# Substitutions in a minibinder for a DUF5615 protein

The target is a DUF5615 domain-containing protein from Halobacteria.

Target sequence: MSYRVLVGENLDPQTALFLRNRGHDALHVSEVLGSGTEDDAIAKYAREQEYVILTNDRDFVALERTHELKVVLATDNDMPAHEIANTVDELAELVPESTDLGRVTWV

Starting binder: QVERLFRRAQRLLIRLGRGKSKRKKKEIRIRFLFLERFREIAEELGVDEEEIEYILEEIKEIFEEEFQ

Predicted complex (target, then binder):
């Protein structure tokens, strides 16, 4: 029960660390792509590497034209990084294959 | 308004699965995935928010009657 998770620029990089500690293959986008990378390029990278994008940015939902992209939205600004990671970990226990997820999942 | 409803429902289902058996998680997983697919279809068909809320409430009532 593990996901490949690419954590968006606006989320705390510690979110990726918490996910890794729970056994997920998680990276913050700053670890693999340059500063200021366009959203389309981030989406292409995530699709090619089979990452689920974990983000608070609803603009990734608007990129639905890339249709094979899996987006997990963490739009509760009061939720700390460890709670976000815990909820994603629980999601992975509920849905073991991230490929079964819909295009948008809220946490 | 509809986003908040889906977010709340999805989060409740994730929590409901916590610590449950593999069989029970499969039952909850089916509900979770149906909810996601319903949203995708409703958006593609242009169903408005009020109609989405109404349909979700009817689906909820059907499930409660079947799974007492």
């Amino acid at each position: 029960m593990s996901y490949r998770v690419l954590v968006g620029e606006n989320l705390d990089p510690q979110t990726a660390l918490f996910l890794r500690n729970r056994g997920h293959d998680a990276l913050h986008v700053s670890e693999v792509l340059g500063s200021g990378t366009e959203d389309d390029a981030i989406a292409k990278y995530a699709r090619e590497q089979e990452y689920v994008i974990l983000t608070n940015d609803r603009d990734f939902v608007a990129l639905e034209r890339t249709h094979e992209l899996k987006v997990v939205l963490a739009t509760d600004n009061d939720m700390p990084a460890h709670e976000i990671a815990n909820t994603v970990d629980e999601l992975a226990e509920l849905v073991p294959e991230s490929t079964d997820l819909g295009r948008v999942t809220w946490v | 308004q509809v986003e908040r409803l889906f977010r709340r429902a999805q989060r409740l289902l994730i929590r409901l699965g916590r610590g449950k058996s593999k069989r029970k998680k499969k039952e909850i997983r089916i509900r979770f995935l149906f909810l996601e697919r319903f949203r995708e279809i409703a958006e593609e068909l242009g169903v408005d928010e009020e109609e989405i809320e109404y349909i979700l409430e009817e689906i909820k009532e059907i499930f409660e009657e079947e799974f007492q």

All structures and effects on binding described here are computed predictions, not measurements.

## 1. Position 36

The first mutant changes E to Q at position 36, in the binder's second helix. E36 rests against target G102 and hydrogen bonds to its backbone and to target T105.

Predicted affinity rises, and this mutant becomes the reference, the design to beat. Q36 keeps these contacts and adds a hydrogen bond to the backbone of target V104, although some packing elsewhere is lost. An amide can donate as well as accept hydrogen bonds, which probably suits this stretch of backbone.

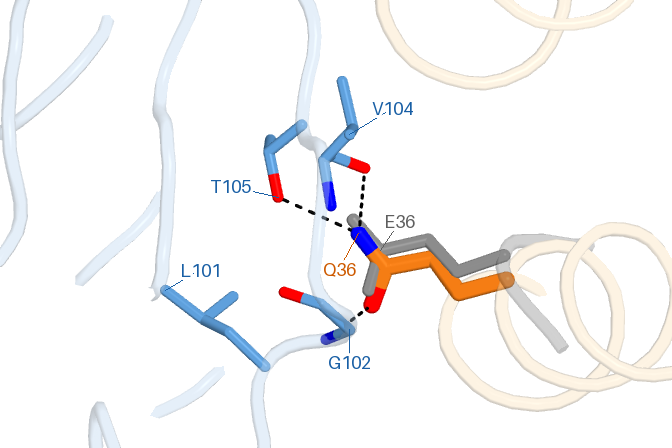
E to Q at position 36 near target G102, V104 and T105, with the old side chain gray, the new one orange and target residues blue. Throughout, dashed lines are the polar contacts of just the one model drawn; the text follows the consensus of the predictions, so the two can differ.

## 2. Positions 10 and 32

This mutant combines Q to M at position 10, in the first helix, with F to W at position 32, in the second. Q10 packs against target W106 and hydrogen bonds to its backbone, while F32 covers target L91, L94 and V95.

The predicted effect is strongly negative. M10 only grazes W106. W32 extends to target L101 and T105, but binder Q36 and R37 lose hydrogen bonds to the target backbone. The larger ring may displace its neighbors, though either substitution could be responsible.

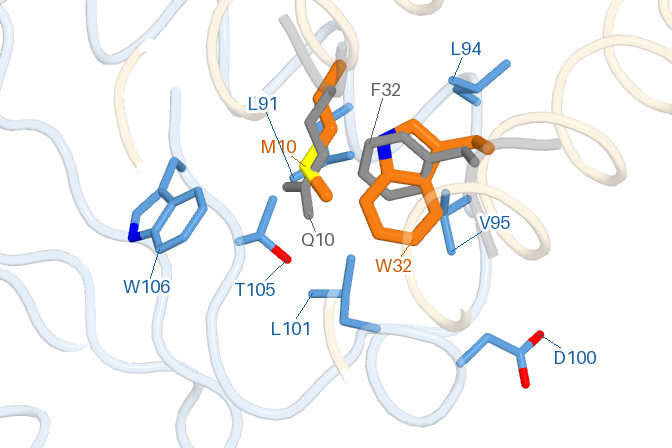
Q to M at position 10 and F to W at position 32, with target L91, L94, V95 and W106.

## 3. Position 6

In the first helix, F6 lies against target W106. The substitution is F to K at position 6.

The mutant ranks lower and is set aside. K6 still packs against W106, and binder R15 gains a salt bridge to target E83, but binder Q36 and R39 lose contact with target V104. Whether those losses explain the result is unclear.

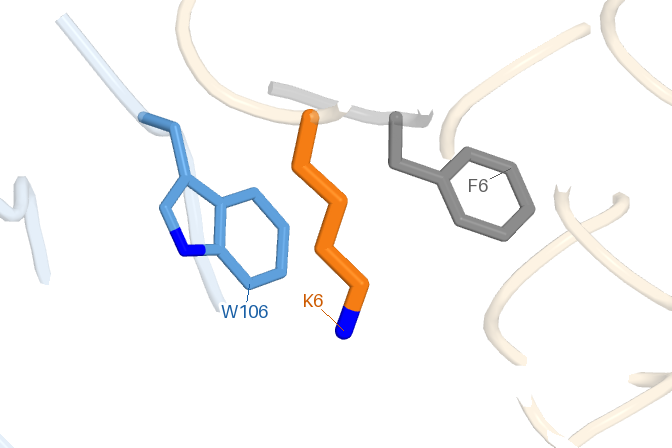
F to K at position 6, beside target W106.

## 4. Position 40

Next comes E to Q at position 40, in the second helix. E40 engages target R103 through packing, a salt bridge and a hydrogen bond to the backbone.

This substitution is expected to reduce affinity. Q40 holds no lasting contact with the target, suggesting that negative charge helps keep this side chain beside R103.

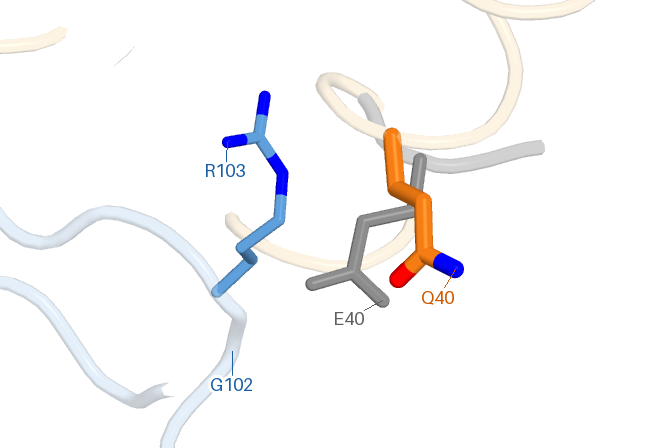
E to Q at position 40, near target G102 and R103.

## 5. Position 40

With E40 still paired with target R103 in the reference, this mutant tries E to D at position 40.

Predicted affinity is essentially unchanged, so E40 stays. The shorter D40 loses the salt bridge but keeps the packing and backbone hydrogen bond. Holding R103 with an acidic group appears to matter more than the exact salt bridge geometry.

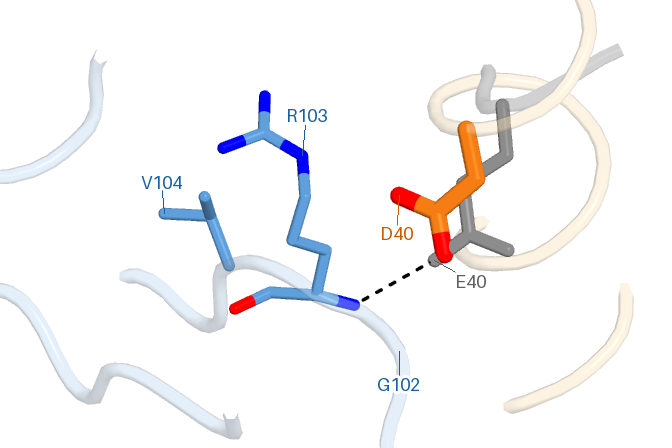
E to D at position 40, with target G102, R103 and V104.

## 6. Position 39

R39, in the binder's second helix, packs against target V104 and W106. The substitution is R to Q at position 39.

The mutant ranks about level with the reference and is not adopted. Q39 touches W106 alone, so neither the positive charge nor the V104 contact seems essential.

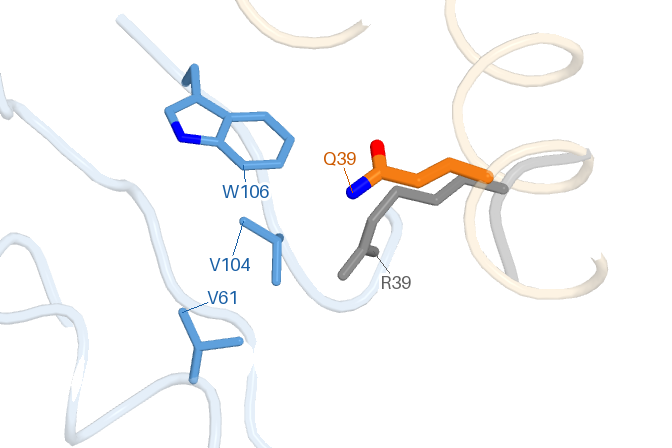
R to Q at position 39, near target V104 and W106.

## 7. Position 29

Here the change is R to F at position 29, earlier in the second helix. R29 lies across target L94, V95 and P96 and hydrogen bonds to the L94 backbone.

The mutant is predicted to bind much worse. F29 contacts target V95 and D100 instead, and binder R37 and E40 lose their hydrogen bonds to the target backbone. A bulky, nonpolar ring may fit poorly here and shift the helix.

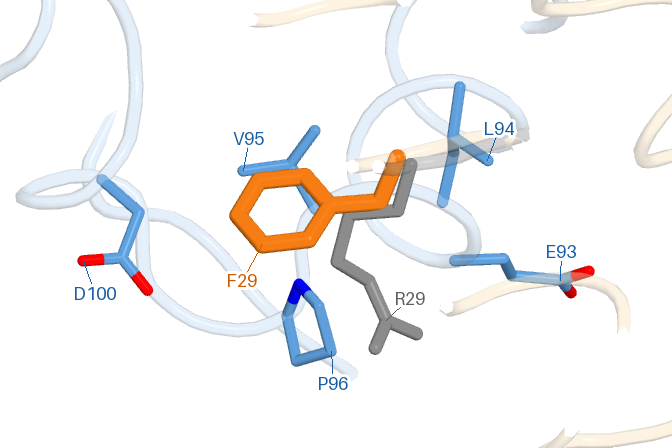
R to F at position 29, with target L94, V95, P96 and D100.

## 8. Positions 10 and 32

This mutant pairs Q to N at position 10 with F to E at position 32. The original residues contact target W106 and the target's L91, L94 and V95 patch, respectively.

Predicted affinity falls sharply. Neither new residue keeps a steady contact, and the binder adopts a different pose. Placing a charge against a hydrophobic patch is a likely cause, but the shorter N10 may contribute.

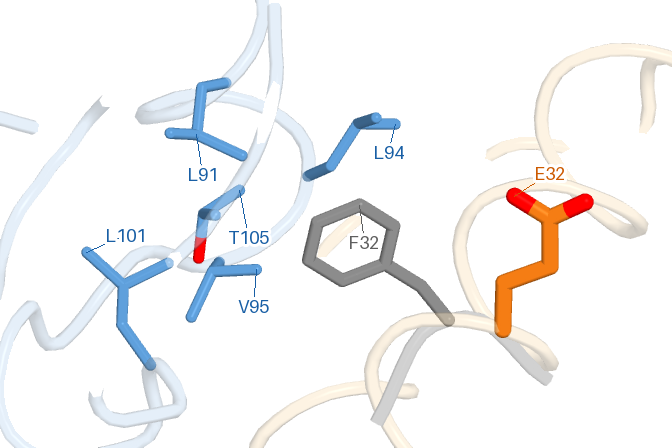
F to E at position 32, near target L91, L94 and V95.

## 9. Positions 10 and 31

The substitutions are Q to H at position 10 and R to A at position 31. Q10 packs and hydrogen bonds at target W106, whereas R31, in the second helix, has no persistent target contact.

The predicted effect is positive, and both substitutions join Q36 in the reference. H10 lacks the hydrogen bond but packs against target T105 as well as W106, and binder R7 reaches target V107. The flat histidine ring may fit this strand well. A31 makes no contact, but alanine favors helices and could help indirectly.

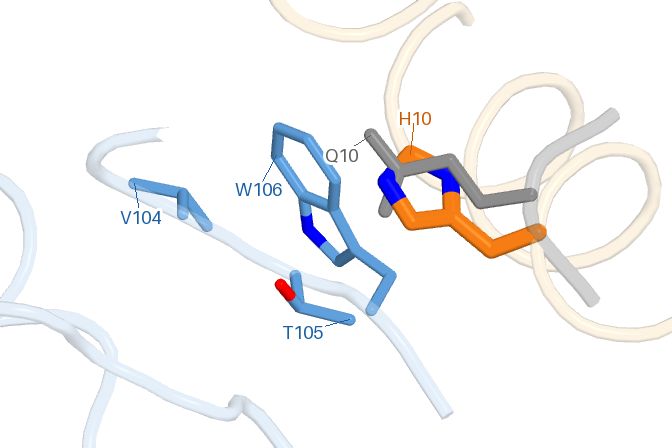
Q to H at position 10, beside target T105 and W106.

## 10. Positions 17 and 44

This mutant introduces G to Y at position 17, late in the first helix, and E to Y at position 44, in the second. G17 grazes target L94, and E44 lightly touches target R65 and R103.

It ranks far lower. Y17 packs against target E93 and L94, while Y44 finds no stable partner. Binder K25 loses its salt bridge to E93, and binder I28 loses L94. Y17 may crowd out these contacts, although removing the acid near R103 could also matter.

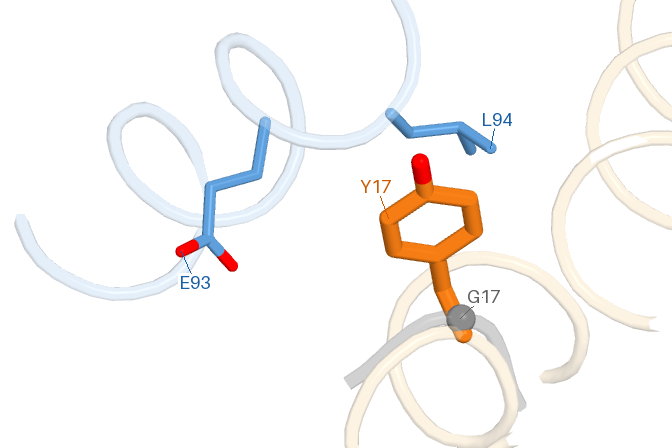
G to Y at position 17, near target E93 and L94.

## 11. Position 39

R39 contacts target V104 and W106 but sits near the like charge of target R103. This mutant changes R to L at position 39.

The predicted effect is negative. L39 makes no steady target contact, whereas the tolerated glutamine still reached W106. A branched, nonpolar side chain seems less suited to this position.

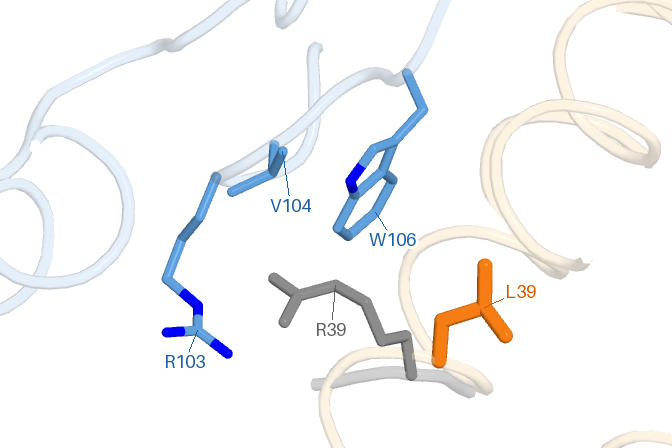
R to L at position 39, with target R103, V104 and W106.

## 12. Position 36

The next substitution is Q to D at position 36. Q36 hydrogen bonds to target T105 and to the backbone at G102 and V104.

The mutant is predicted to bind worse. D36 packs against G102 but forms none of these bonds, and binder E40 loses its hydrogen bond to target R103. Since both E and Q reach T105, aspartate is probably too short.

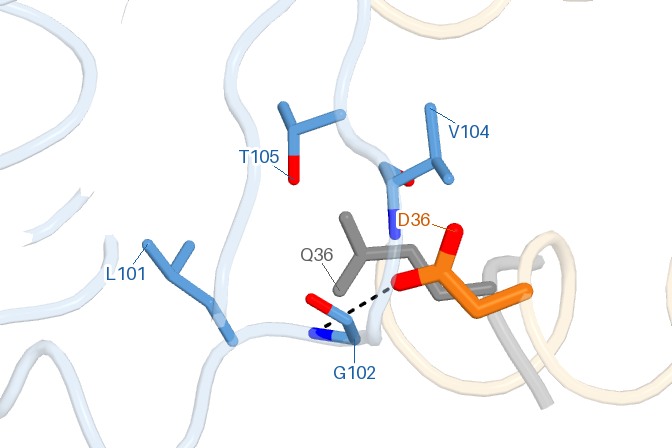
Q to D at position 36, near target G102, V104 and T105.

## 13. Positions 6 and 39

This mutant joins F to A at position 6 with R to I at position 39. Both original residues pack against target W106, and R39 also touches target V104.

Predicted affinity falls. Both replacements still contact W106, but the V104 contact is gone. Smaller side chains may cover the tryptophan less well; their separate effects are unknown.

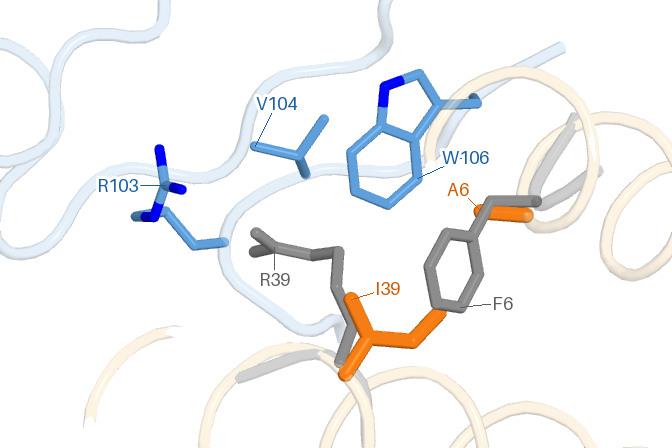
F to A at position 6 and R to I at position 39, with target V104 and W106.

## 14. Positions 36 and 39

The changes are Q to A at position 36 and R to M at position 39. Q36 supplies hydrogen bonds to target G102, V104 and T105, while R39 lies against target V104 and W106.

Together they are expected to reduce affinity greatly. M39 preserves the packing, but A36 only brushes G102. The missing hydrogen bonds are the likelier cause, in line with D36, though M39 is not tested alone.

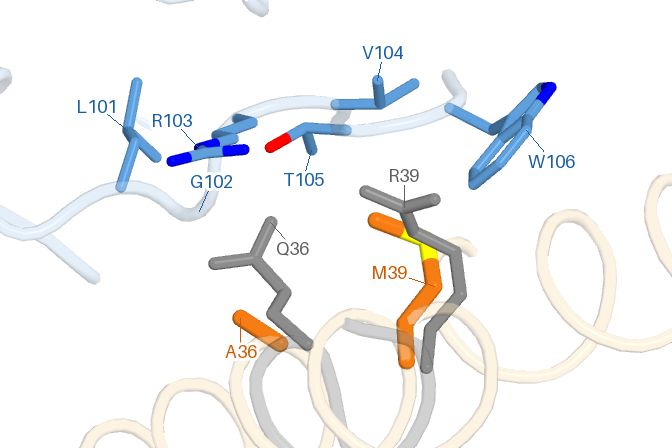
Q to A at position 36 and R to M at position 39, with target G102, V104, T105 and W106.

## 15. Position 29

This mutant carries R to L at position 29, replacing the side chain that spans target L94, V95 and P96.

It ranks far below the reference. L29 retains packing against L94 and V95 but loses P96 and the hydrogen bond to the L94 backbone. Together with F29, this suggests that the position prefers a polar end group, perhaps because it is partly exposed to solvent.

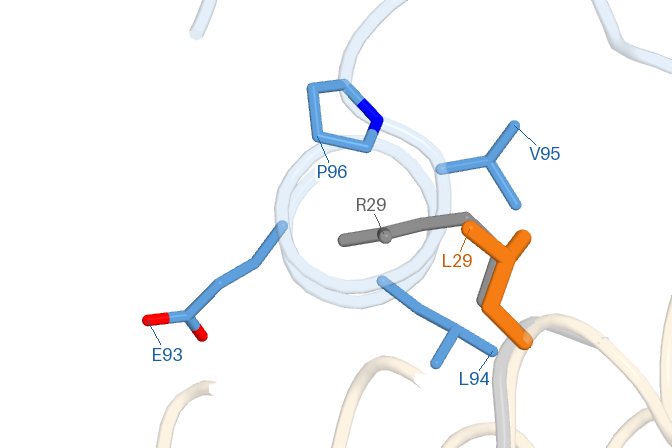
R to L at position 29, near target L94, V95 and P96.

## 16. Positions 28 and 32

Here I to L at position 28 accompanies F to G at position 32. Both sit in the second helix and contact target L94, with F32 also covering target L91 and V95.

The predicted effect is severely negative, and the binder cannot be placed reliably on the target. Glycine removes the aromatic ring and tends to destabilize helices, making it a plausible cause, but L28 may share responsibility.

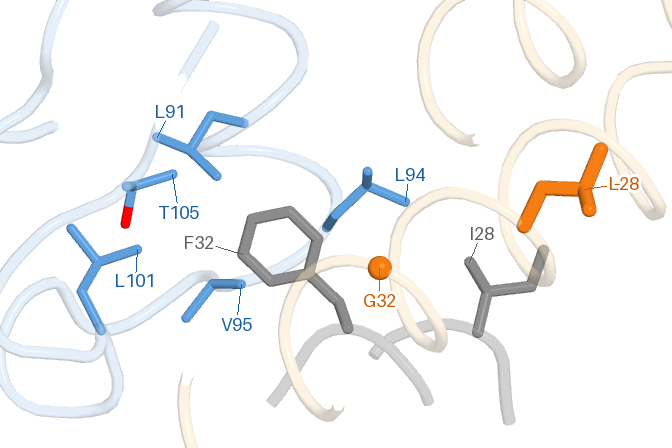
I to L at position 28 and F to G at position 32, with target L91, L94 and V95.

## 17. Positions 3 and 28

The substitutions are E to S at position 3 and I to L at position 28. E3, early in the first helix, forms a salt bridge with target R58, hydrogen bonds to target T75 and packs against target W106. I28 rests on target L94.

Predicted affinity falls steeply. S3 keeps only a glancing contact with W106, and L28 scarcely reaches L94. Weakened contacts at both ends of the interface probably explain the drop, but their shares cannot be separated.

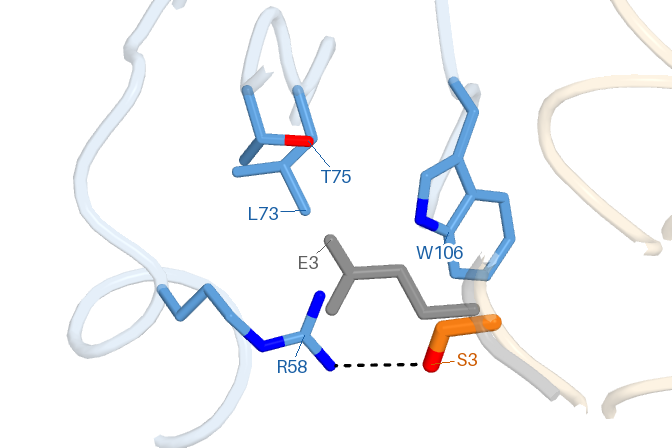
E to S at position 3, near target R58, T75 and W106.

## 18. Positions 6 and 29

This mutant combines F to K at position 6 with R to E at position 29. F6 contacts target W106, and R29 spans target L94 to P96, hydrogen bonding to the L94 backbone.

The pair is expected to enhance affinity and enters the reference. K6 keeps the W106 contact. E29 packs against L94 and V95, while binder K25 gains packing on target E93 and binder L33 on target V95 and D100.

The contacts do not readily explain the gain: E29 loses the hydrogen bond and P96, just as L29 does, and approaches the like charge of D100. Its polar end may be what distinguishes it from L and F. K6 alone ranks lower in an earlier reference, which hints at a benefit from E29, but E29 is never tested alone.

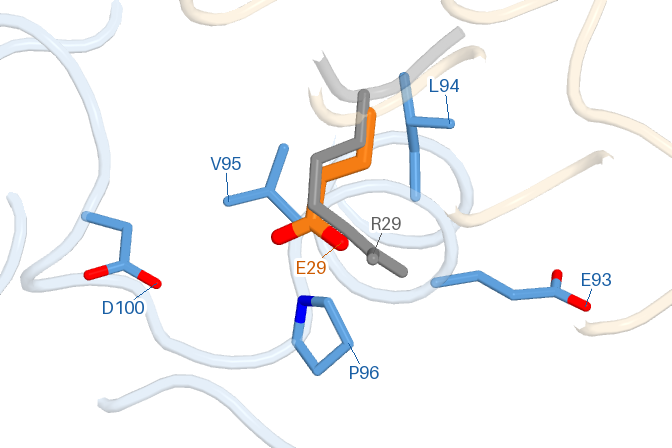
R to E at position 29, with target L94, V95, P96 and D100.

## The resulting design

The best design carries K6, H10, E29, A31 and Q36. It ranks far higher than the starting binder, and its interface is predicted with confidence.

Final binder: QVERLKRRAHRLLIRLGRGKSKRKKKEIEIAFLFLQRFREIAEELGVDEEEIEYILEEIKEIFEEEFQ

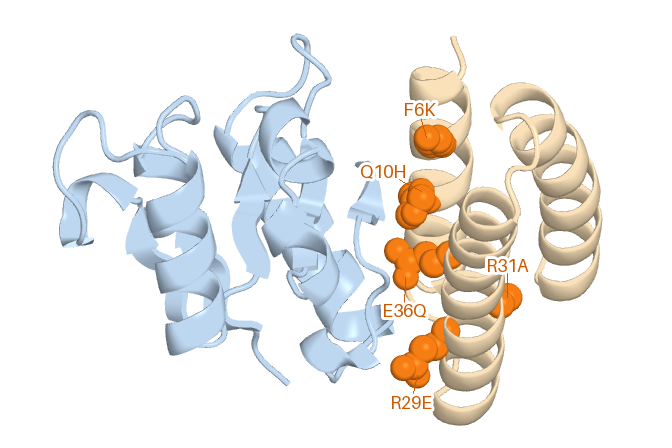
The final complex, with the target pale blue, the binder pale orange and side chains that differ from the start shown as orange spheres.

## What the predictions favor

On the target's L91, L94 and V95 patch, the predictions favor keeping binder F32 and I28. Mutants with W, E or G at position 32, or L at 28, all rank far lower, though each carries a second substitution.

Along target G102 to W106, they favor a side chain long enough to hydrogen bond at binder position 36, preferably Q, and an acid at 40 facing R103. H fits at 10, alongside A31. Position 39 accepts R or Q, whereas mutants with L, I or M there rank lower. Position 6 contacts W106 as either F or K, but K is favored only in company with E29.

Around the edges, the favored design retains salt bridges from binder E3, R11, R18, K25 and E44 to target R58, D76, E90, E93 and R103, respectively, though none is tested in isolation. The predictions argue against nonpolar residues at position 29, short ones at 36 and, less certainly, bulk at 17. Added hydrophobic bulk brings no predicted gain here, while the better designs preserve the existing hydrophobic contact and adjust the polar residues around it.